Q: What is the target?

A: It is a Streptomyces protein containing a LexA repressor DNA-binding domain. All structures and outcomes here come from structure prediction, with no binding measured.

Q: Here is the target sequence: MAGRSVRLVPDRAPGVAESALPAEYQRILVAVRQAAGPVATRQIGEVLGLEVGVRGKLEPLRGKLTKLADRGWLHKRPDGRFTVRP

And here is the starting minibinder: SLEDYSVRELRNFLLGILEDLEEMEEKGDDDVEDIYQYMLNAYAIIKELVRKGALSSDDANEMERLTRIHKSLKGKGVSKSTIINFLKKVLGI

This is the structural model for those sequences.
Amino acid sequence: MAGRSVRLVPDRAPGVAESALPAEYQRILVAVRQAAGPVATRQIGEVLGLEVGVRGKLEPLRGKLTKLADRGWLHKRPDGRFTVRP
Amino acid sequence: SLEDYSVRELRNFLLGILEDLEEMEEKGDDDVEDIYQYMLNAYAIIKELVRKGALSSDDANEMERLTRIHKSLKGKGVSKSTIINFLKKVLGI
């Protein structure tokens, strides 16, 4: 069993529920899903109660959004806004 | 891939970036990394618009220069208003 890595954020796949994600990632998905359309990182931060005008406060969120997009939970648009995957 | 979008769609993405930067300016939001990500996205779109013949290479070169200055000086060398005015010029508004 040595050498096998386990991801905290699994790839989106049939049979992988959102409940498999860490709680902070689940809150991000809820925020994006409940938005009226594509949302910017700042808008997601505002929904999550982050102090978006303070330098550096969005960096952890930005990394999480990138990871969710890389693993198929979100779609990142060319303008940098996010949507949930259909 | 950006090459699969039409000129109109690419211009609409640039408009979205401009609107987001204008909102940041209105709110006094100076998040250096957030602005940098918008600049990288805009640069990629402008390069594709140049490839499609919709913009001149001068626009891509200027966007590259602004992006590098912002990165190297951690946001202090290029104001949001400079970026906003450049994008307005590129969009013809």
């Amino acid at each position: 069993m040595a050498g096998r890595s386990v991801r905290l954020v699994p790839d989106r796949a049939p049979g992988v529920a959102e409940s498999a994600l860490p709680a902070e990632y689940q809150r991000i998905l809820v925020a994006v899903r409940q938005a009226a359309g594509p949302v910017a990182t700042r808008q997601i931060g505002e929904v999550l109660g982050l102090e978006v005008g303070v330098r550096g406060k969005l960096e952890p969120l930005r990394g999480k959004l990138t990871k969710l997009a890389d693993r198929g939970w979100l779609h990142k648009r060319p303008d940098g806004r996010f949507t949930v995957r259909p | 891939s950006l090459e699969d979008y039409s000129v109109r769609e690419l211009r609409n993405f640039l408009l979205g970036i401009l609107e987001d930067l204008e909102e940041m300016e209105e709110k006094g939001d100076d998040d250096v990394e957030d602005i940098y990500q918008y600049m990288l996205n805009a640069y990629a779109i402008i390069k594709e618009l140049v490839r499609k013949g919709a913009l001149s290479s001068d626009d891509a070169n200027e966007m590259e220069r602004l992006t590098r200055i912002h990165k190297s000086l951690k946001g202090k060398g290029v104001s949001k208003s400079t970026i906003i005015n450049f994008l307005k010029k590129v969009l013809g508004i």

Where do they meet?

A: The binder's Leu2, Tyr5, Phe13, Ile17 and Ile45 gather around target residues Arg77, Pro78 and Asp79. Its Asp20 pairs with target Arg81, Asp29 with Arg42, and Asp31 and Asp34 with Arg62. This design is the baseline until a variant betters it.

Q: True or false: changing Glu23 to Trp and Asp34 to Trp weakens the binder.

A: True, predicted binding is weaker. Glu23, in helix 1, has no stable contact, while Asp34, in helix 2, forms a salt bridge with target Arg62. With two bulky rings replacing these acids, the binder cannot be placed reliably, and neither replacement can be blamed alone.

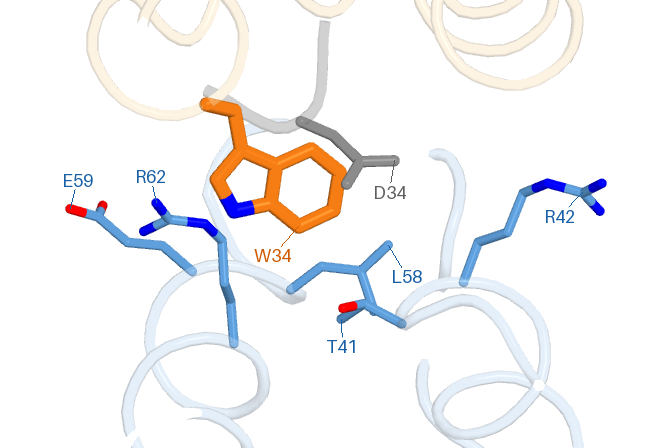
Asp34 to Trp near target Arg42, Leu58 and Arg62, with the old side chain gray, the new one orange and target residues blue. Dashes in these pictures mark polar contacts in a single prediction; the discussion ignores those that don't recur across predictions.

Q: Does Ile17 to His with Asp30 to Tyr improve binding?

A: No, the prediction is a large regression, with no dependable pose. Ile17, in helix 1, rests against target Asp79, whereas the loop residue Asp30 has no lasting partner. A polar ring may fit poorly in place of isoleucine, though the tyrosine could also matter.

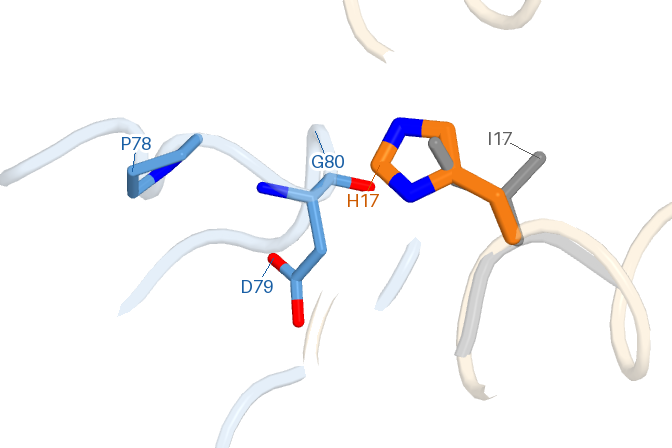
Ile17 to His beside target Pro78, Asp79 and Gly80.

Q: What is your best estimate for Asp34 to Ala with Arg65 to Lys: is binding strengthened, weakened or preserved?

A: Preserved, by this prediction, so the baseline stays. Ala34 gives up the salt bridge and only grazes target Arg62, and position 65, in helix 3, has no consistent contact either way. The bridge may be dispensable, or offset by a new hydrogen bond from the backbone of binder Gly75 to target Arg55.

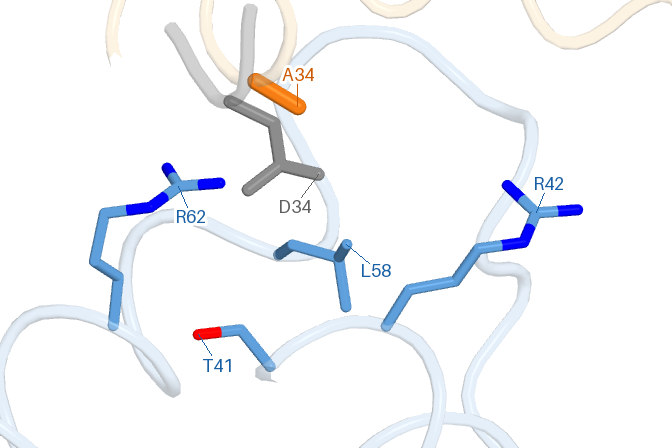
Asp34 to Ala among target Thr41, Arg42, Leu58 and Arg62.

Q: Is it correct that Met24 to Gly with Asn41 to His outperforms the baseline?

A: No, it is predicted to do far worse, and its placement is uncertain. Met24, in helix 1, brushes target Arg42, and Asn41, in helix 2, skims the target's Pro78, Asp79 and Gly80. Glycine may loosen the helix, or histidine may crowd that turn.

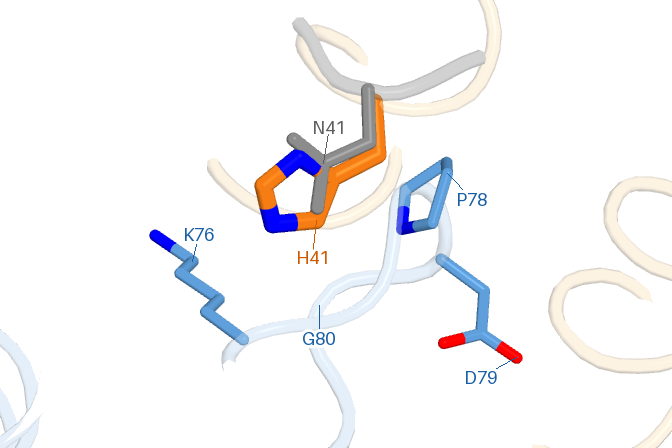
Asn41 to His near target Pro78, Asp79 and Gly80.

Q: True or false: Ile17 to Asn with Asp20 to Asn makes a weaker binder.

A: True, as modelled, and no trustworthy pose emerges. In the baseline's helix 1, Ile17 leans on target Asp79 and Asp20 pairs with target Arg81. The asparagines remove a nonpolar surface and a negative charge together, so their effects cannot be separated.

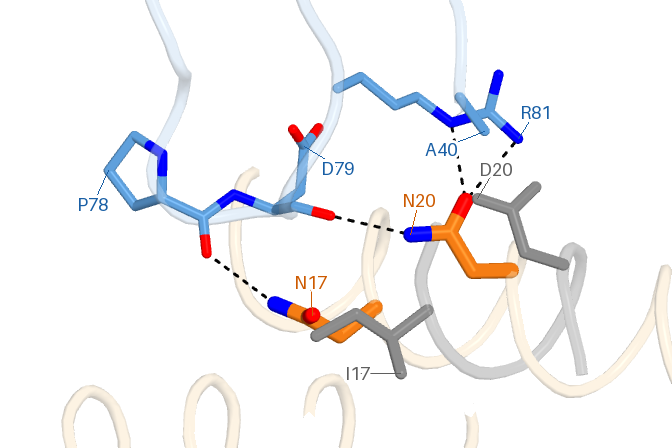
Ile17 to Asn and Asp20 to Asn with target Ala40, Pro78, Asp79 and Arg81.

Q: Is Phe13 to Val, on its own, an improvement?

A: No, predicted binding falls sharply. Phe13 reaches from helix 1 to lie against target Arg77, Pro78 and Asp79. Valine is probably too short to cover that surface, and the binder no longer has a well-defined position.

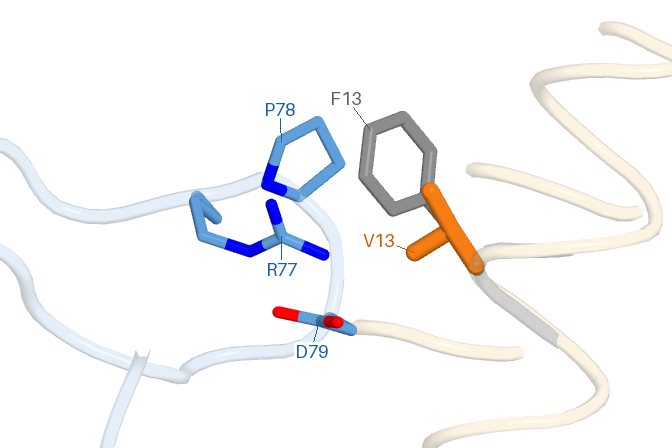
Phe13 to Val, overlaid on the baseline pose, with target Arg77, Pro78 and Asp79.

Q: Would you expect Gly16 to Val with Asp30 to Pro to strengthen, weaken or preserve binding?

A: Strengthen it, by this prediction, and both replacements enter the baseline. Gly16, in helix 1, has no stable contact, but Val16 nestles against target Asp79 and Arg81, plausibly filling a gap. Pro30 gains no lasting contact but may stiffen its loop, so the credit could be shared. The gain comes despite binder Asp29 losing its salt bridge to target Arg42.

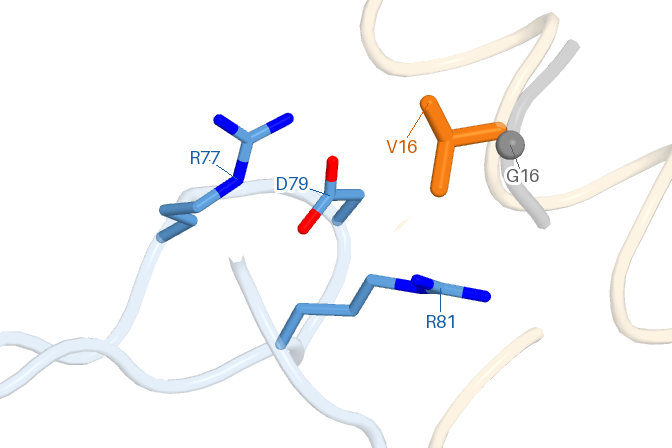
Gly16 to Val beside target Arg77, Asp79 and Arg81.

Q: Is it correct to say that Phe13 to Leu outperforms this new baseline?

A: No, it is predicted to underperform badly, without a reliable pose. Leucine is hydrophobic too, which suggests that the target's Arg77 to Asp79 stretch needs the breadth or flatness of the ring.

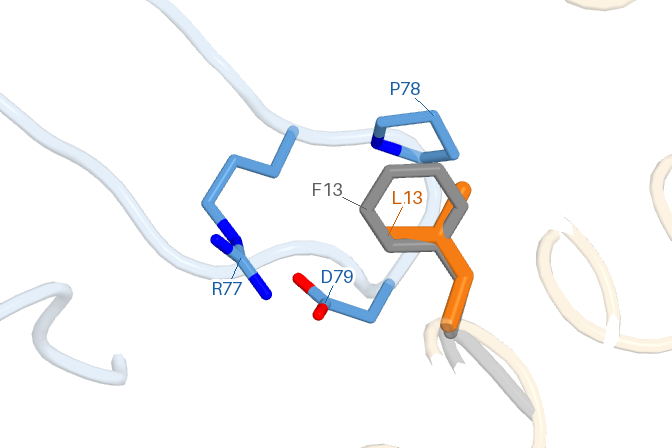
Phe13 to Leu, superimposed on the baseline pose, near target Arg77, Pro78 and Asp79.

Q: True or false: Asp20 to His with Asp34 to Trp weakens binding.

A: True, it is expected to be far weaker. The acids that pair with target Arg81 and Arg62 are both gone, and the docking becomes uncertain. Since alanine is tolerated at 34, tryptophan's bulk is a suspect, but His20 may contribute.

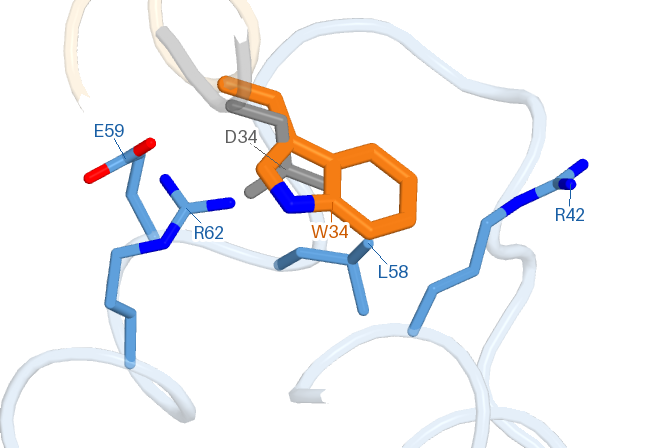
Asp34 to Trp among target Arg42, Leu58, Glu59 and Arg62.

Q: Does Asn41 to Leu represent an improvement?

A: No, a predicted regression. Asn41 lightly touches the target's Pro78 to Gly80 turn, whereas Leu41 lies against target Pro86, with the binder docked differently. The original arrangement may favor a small polar residue here.

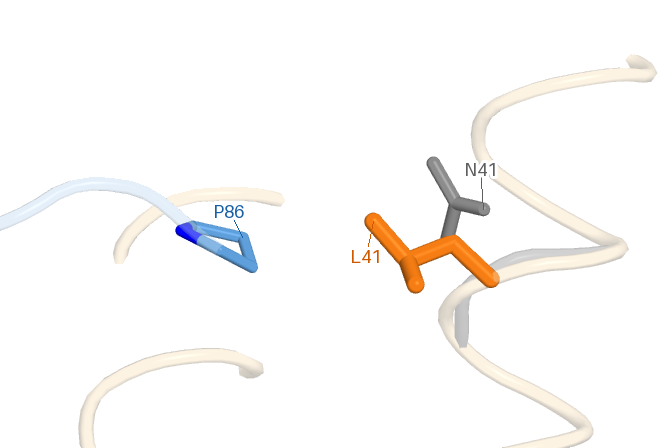
Asn41 to Leu near target Pro86, with the old binder laid onto the new pose.

Q: What is your estimate for Asp34 to Trp with Asn41 to Val?

A: Predicted binding weakens greatly, and no convincing pose remains. The variant removes the acid facing target Arg62 and the amide beside the Pro78 turn. This fits the earlier setbacks at both positions without showing which matters more.

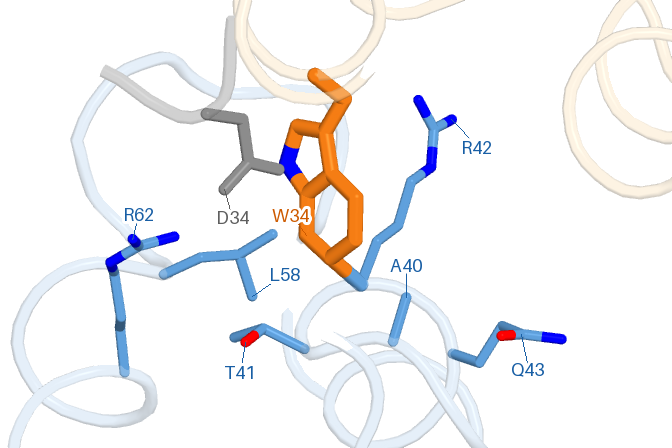
Asp34 to Trp with target Thr41, Arg42, Leu58 and Arg62.

Q: Is it correct that Lys27 to His with Tyr38 to Arg beats the baseline?

A: No, it underperforms in the prediction. Lys27, in helix 1, pairs with target Glu46 but sits near the similarly charged Arg42; His27 rests on Arg42 and loses the pairing. In helix 2, Tyr38 grazes target Ala40 and Asp79, while Arg38 grazes Ala40 and Thr41. Binder Asp31 also comes close to target Glu59, so less favorable charge interactions may outweigh the new packing.

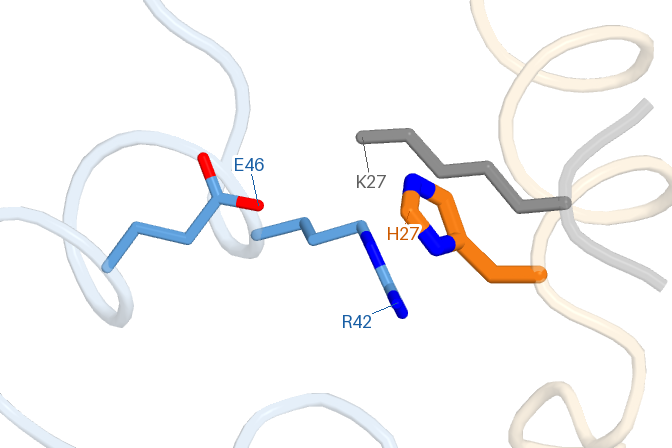
Lys27 to His beside target Arg42 and Glu46.

Q: True or false: Lys74 to Asp makes a weaker binder.

A: False, it is predicted to bind more strongly, and Asp74 joins the baseline. Lys74, in a loop, has no steady partner, whereas Asp74 forms a salt bridge with target Arg55, so the reversed charge probably supplies an anchor. Binder Val32 now packs against Arg55, and Glu33 against target Glu59. Binder Asp31, however, loses its bridge to Arg62 and sits near the negative Glu59.

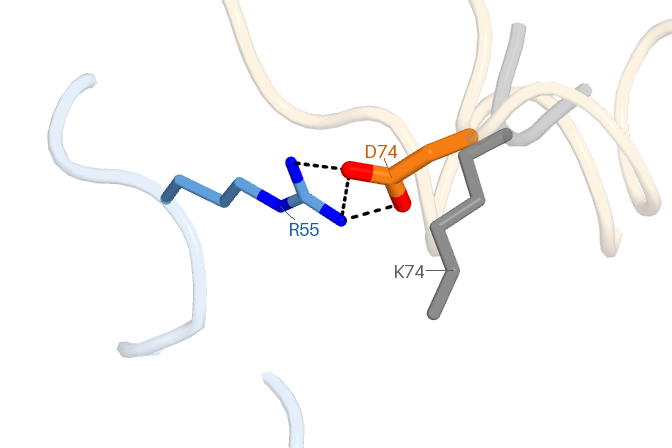
Lys74 to Asp with target Arg55.

Q: Does Asp31 to Tyr with Tyr38 to Met improve binding?

A: No, computed binding declines. In the loop, Tyr31 escapes the repulsion from target Glu59 and lies on Arg55, while Met38 loses the light contacts with target Ala40 and Asp79. Binder Val32, Glu33 and Gln37 stop packing against target Arg55, Glu59 and Arg62, respectively. Those losses along helix 2 may cost more than the ring adds.

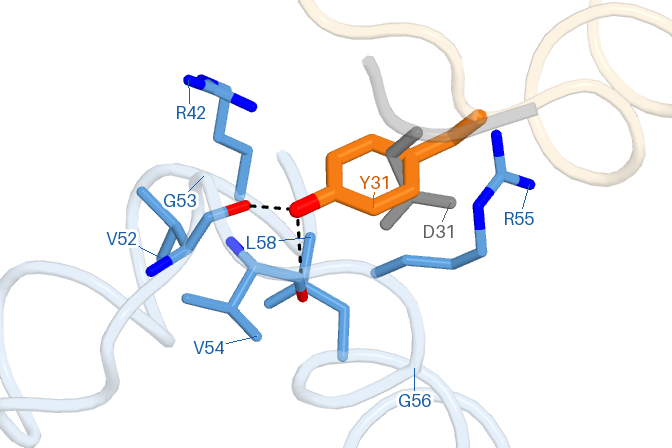
Asp31 to Tyr near target Gly53, Arg55, Gly56 and Leu58.

Q: By your estimate, does Phe13 to Met with Asp34 to Tyr strengthen, weaken or preserve binding?

A: It weakens predicted binding severely, leaving the pose unresolved. A flexible chain replaces the ring on the target's Pro78 turn, and a large ring replaces the acid at target Arg62. Both resemble earlier unfavorable variants, and either could be responsible.

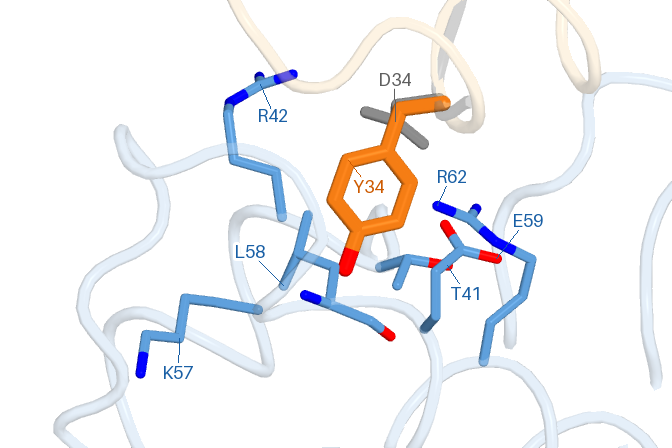
Asp34 to Tyr, overlaid on the baseline pose, near target Arg42, Leu58, Glu59 and Arg62.

Q: Is it correct that Leu15 to Lys with Asp20 to Tyr outperforms the baseline?

A: Yes, it does in the prediction, and both replacements are kept. Position 15, in helix 1, has no stable contact before or after. Tyr20 trades the salt bridge with target Arg81 for packing against Arg42, whose flat charged group can suit an aromatic ring. Arg42 also gains packing from binder Met24 and regains its bridge to Asp29, though it loses one to Glu23, and binder Asp34 settles against target Leu58. The contacts point to Tyr20, but Lys15 could help indirectly.

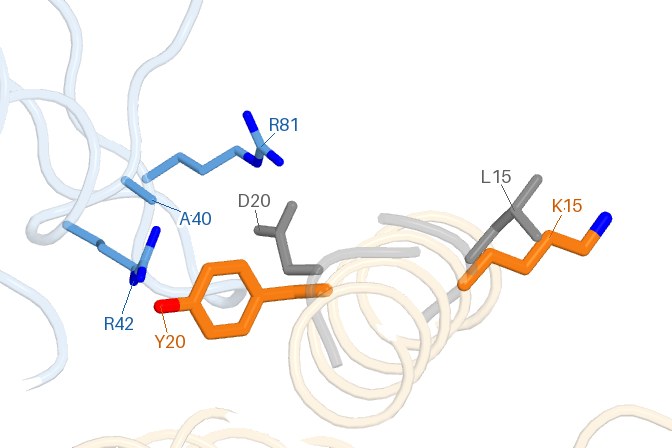
Asp20 to Tyr and Leu15 to Lys with target Ala40, Arg42 and Arg81.

Q: True or false: Phe13 to Leu weakens this baseline.

A: True, predicted binding is again far weaker, with no clear placement. The contacts gained elsewhere apparently cannot make up for losing the ring against target Arg77, Pro78 and Asp79.

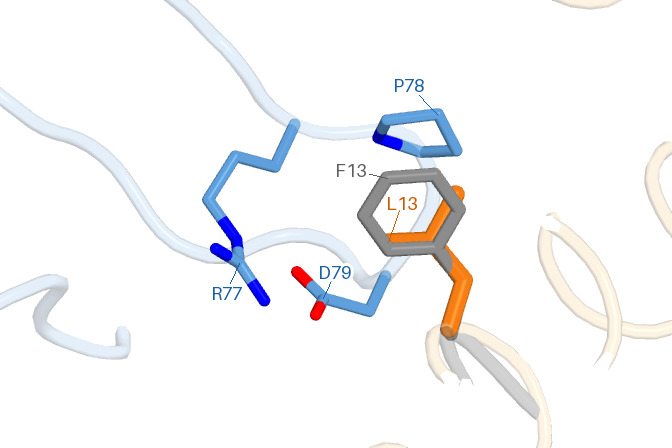
Phe13 to Leu, laid onto the baseline pose, beside target Arg77, Pro78 and Asp79.

Q: Which design is best overall?

A: The one carrying Leu15 to Lys, Gly16 to Val, Asp20 to Tyr, Asp30 to Pro and Lys74 to Asp. It is predicted to bind far better than the start, with a confidently modelled interface.

Its sequence is: SLEDYSVRELRNFLKVILEYLEEMEEKGDPDVEDIYQYMLNAYAIIKELVRKGALSSDDANEMERLTRIHKSLDGKGVSKSTIINFLKKVLGI

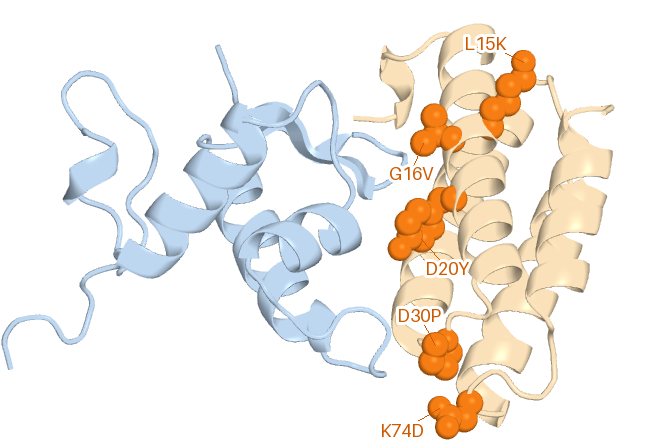
The whole final complex, with the target pale blue, the binder pale orange and side chains that differ from the start as orange spheres.

Q: So what does this target want from a binder?

A: The predictions favor nonpolar cover around the target's Pro78 turn, centered on binder Phe13 and supported by Leu2, Tyr5, Val16, Ile17 and Ile45. They also favor meeting the target's arginines with both packing and acids: Tyr20, Met24 and Asp29 at Arg42; Val32, Glu33 and Asp74 at Arg55; and Asp34 and Gln37 at Arg62. Among the gains, only Asp74 is isolated, since Val16 and Tyr20 each arrive with a second replacement.

Q: And what should a binder avoid?

A: The predictions argue most clearly against aliphatic replacements for Phe13. They also disfavor leucine at 41 and, on evidence from paired replacements only, large rings at 34 and polar residues at 17. Individual salt bridges appear more negotiable, so the predictions favor keeping the close fit at the turn while adding contacts around the target's arginines.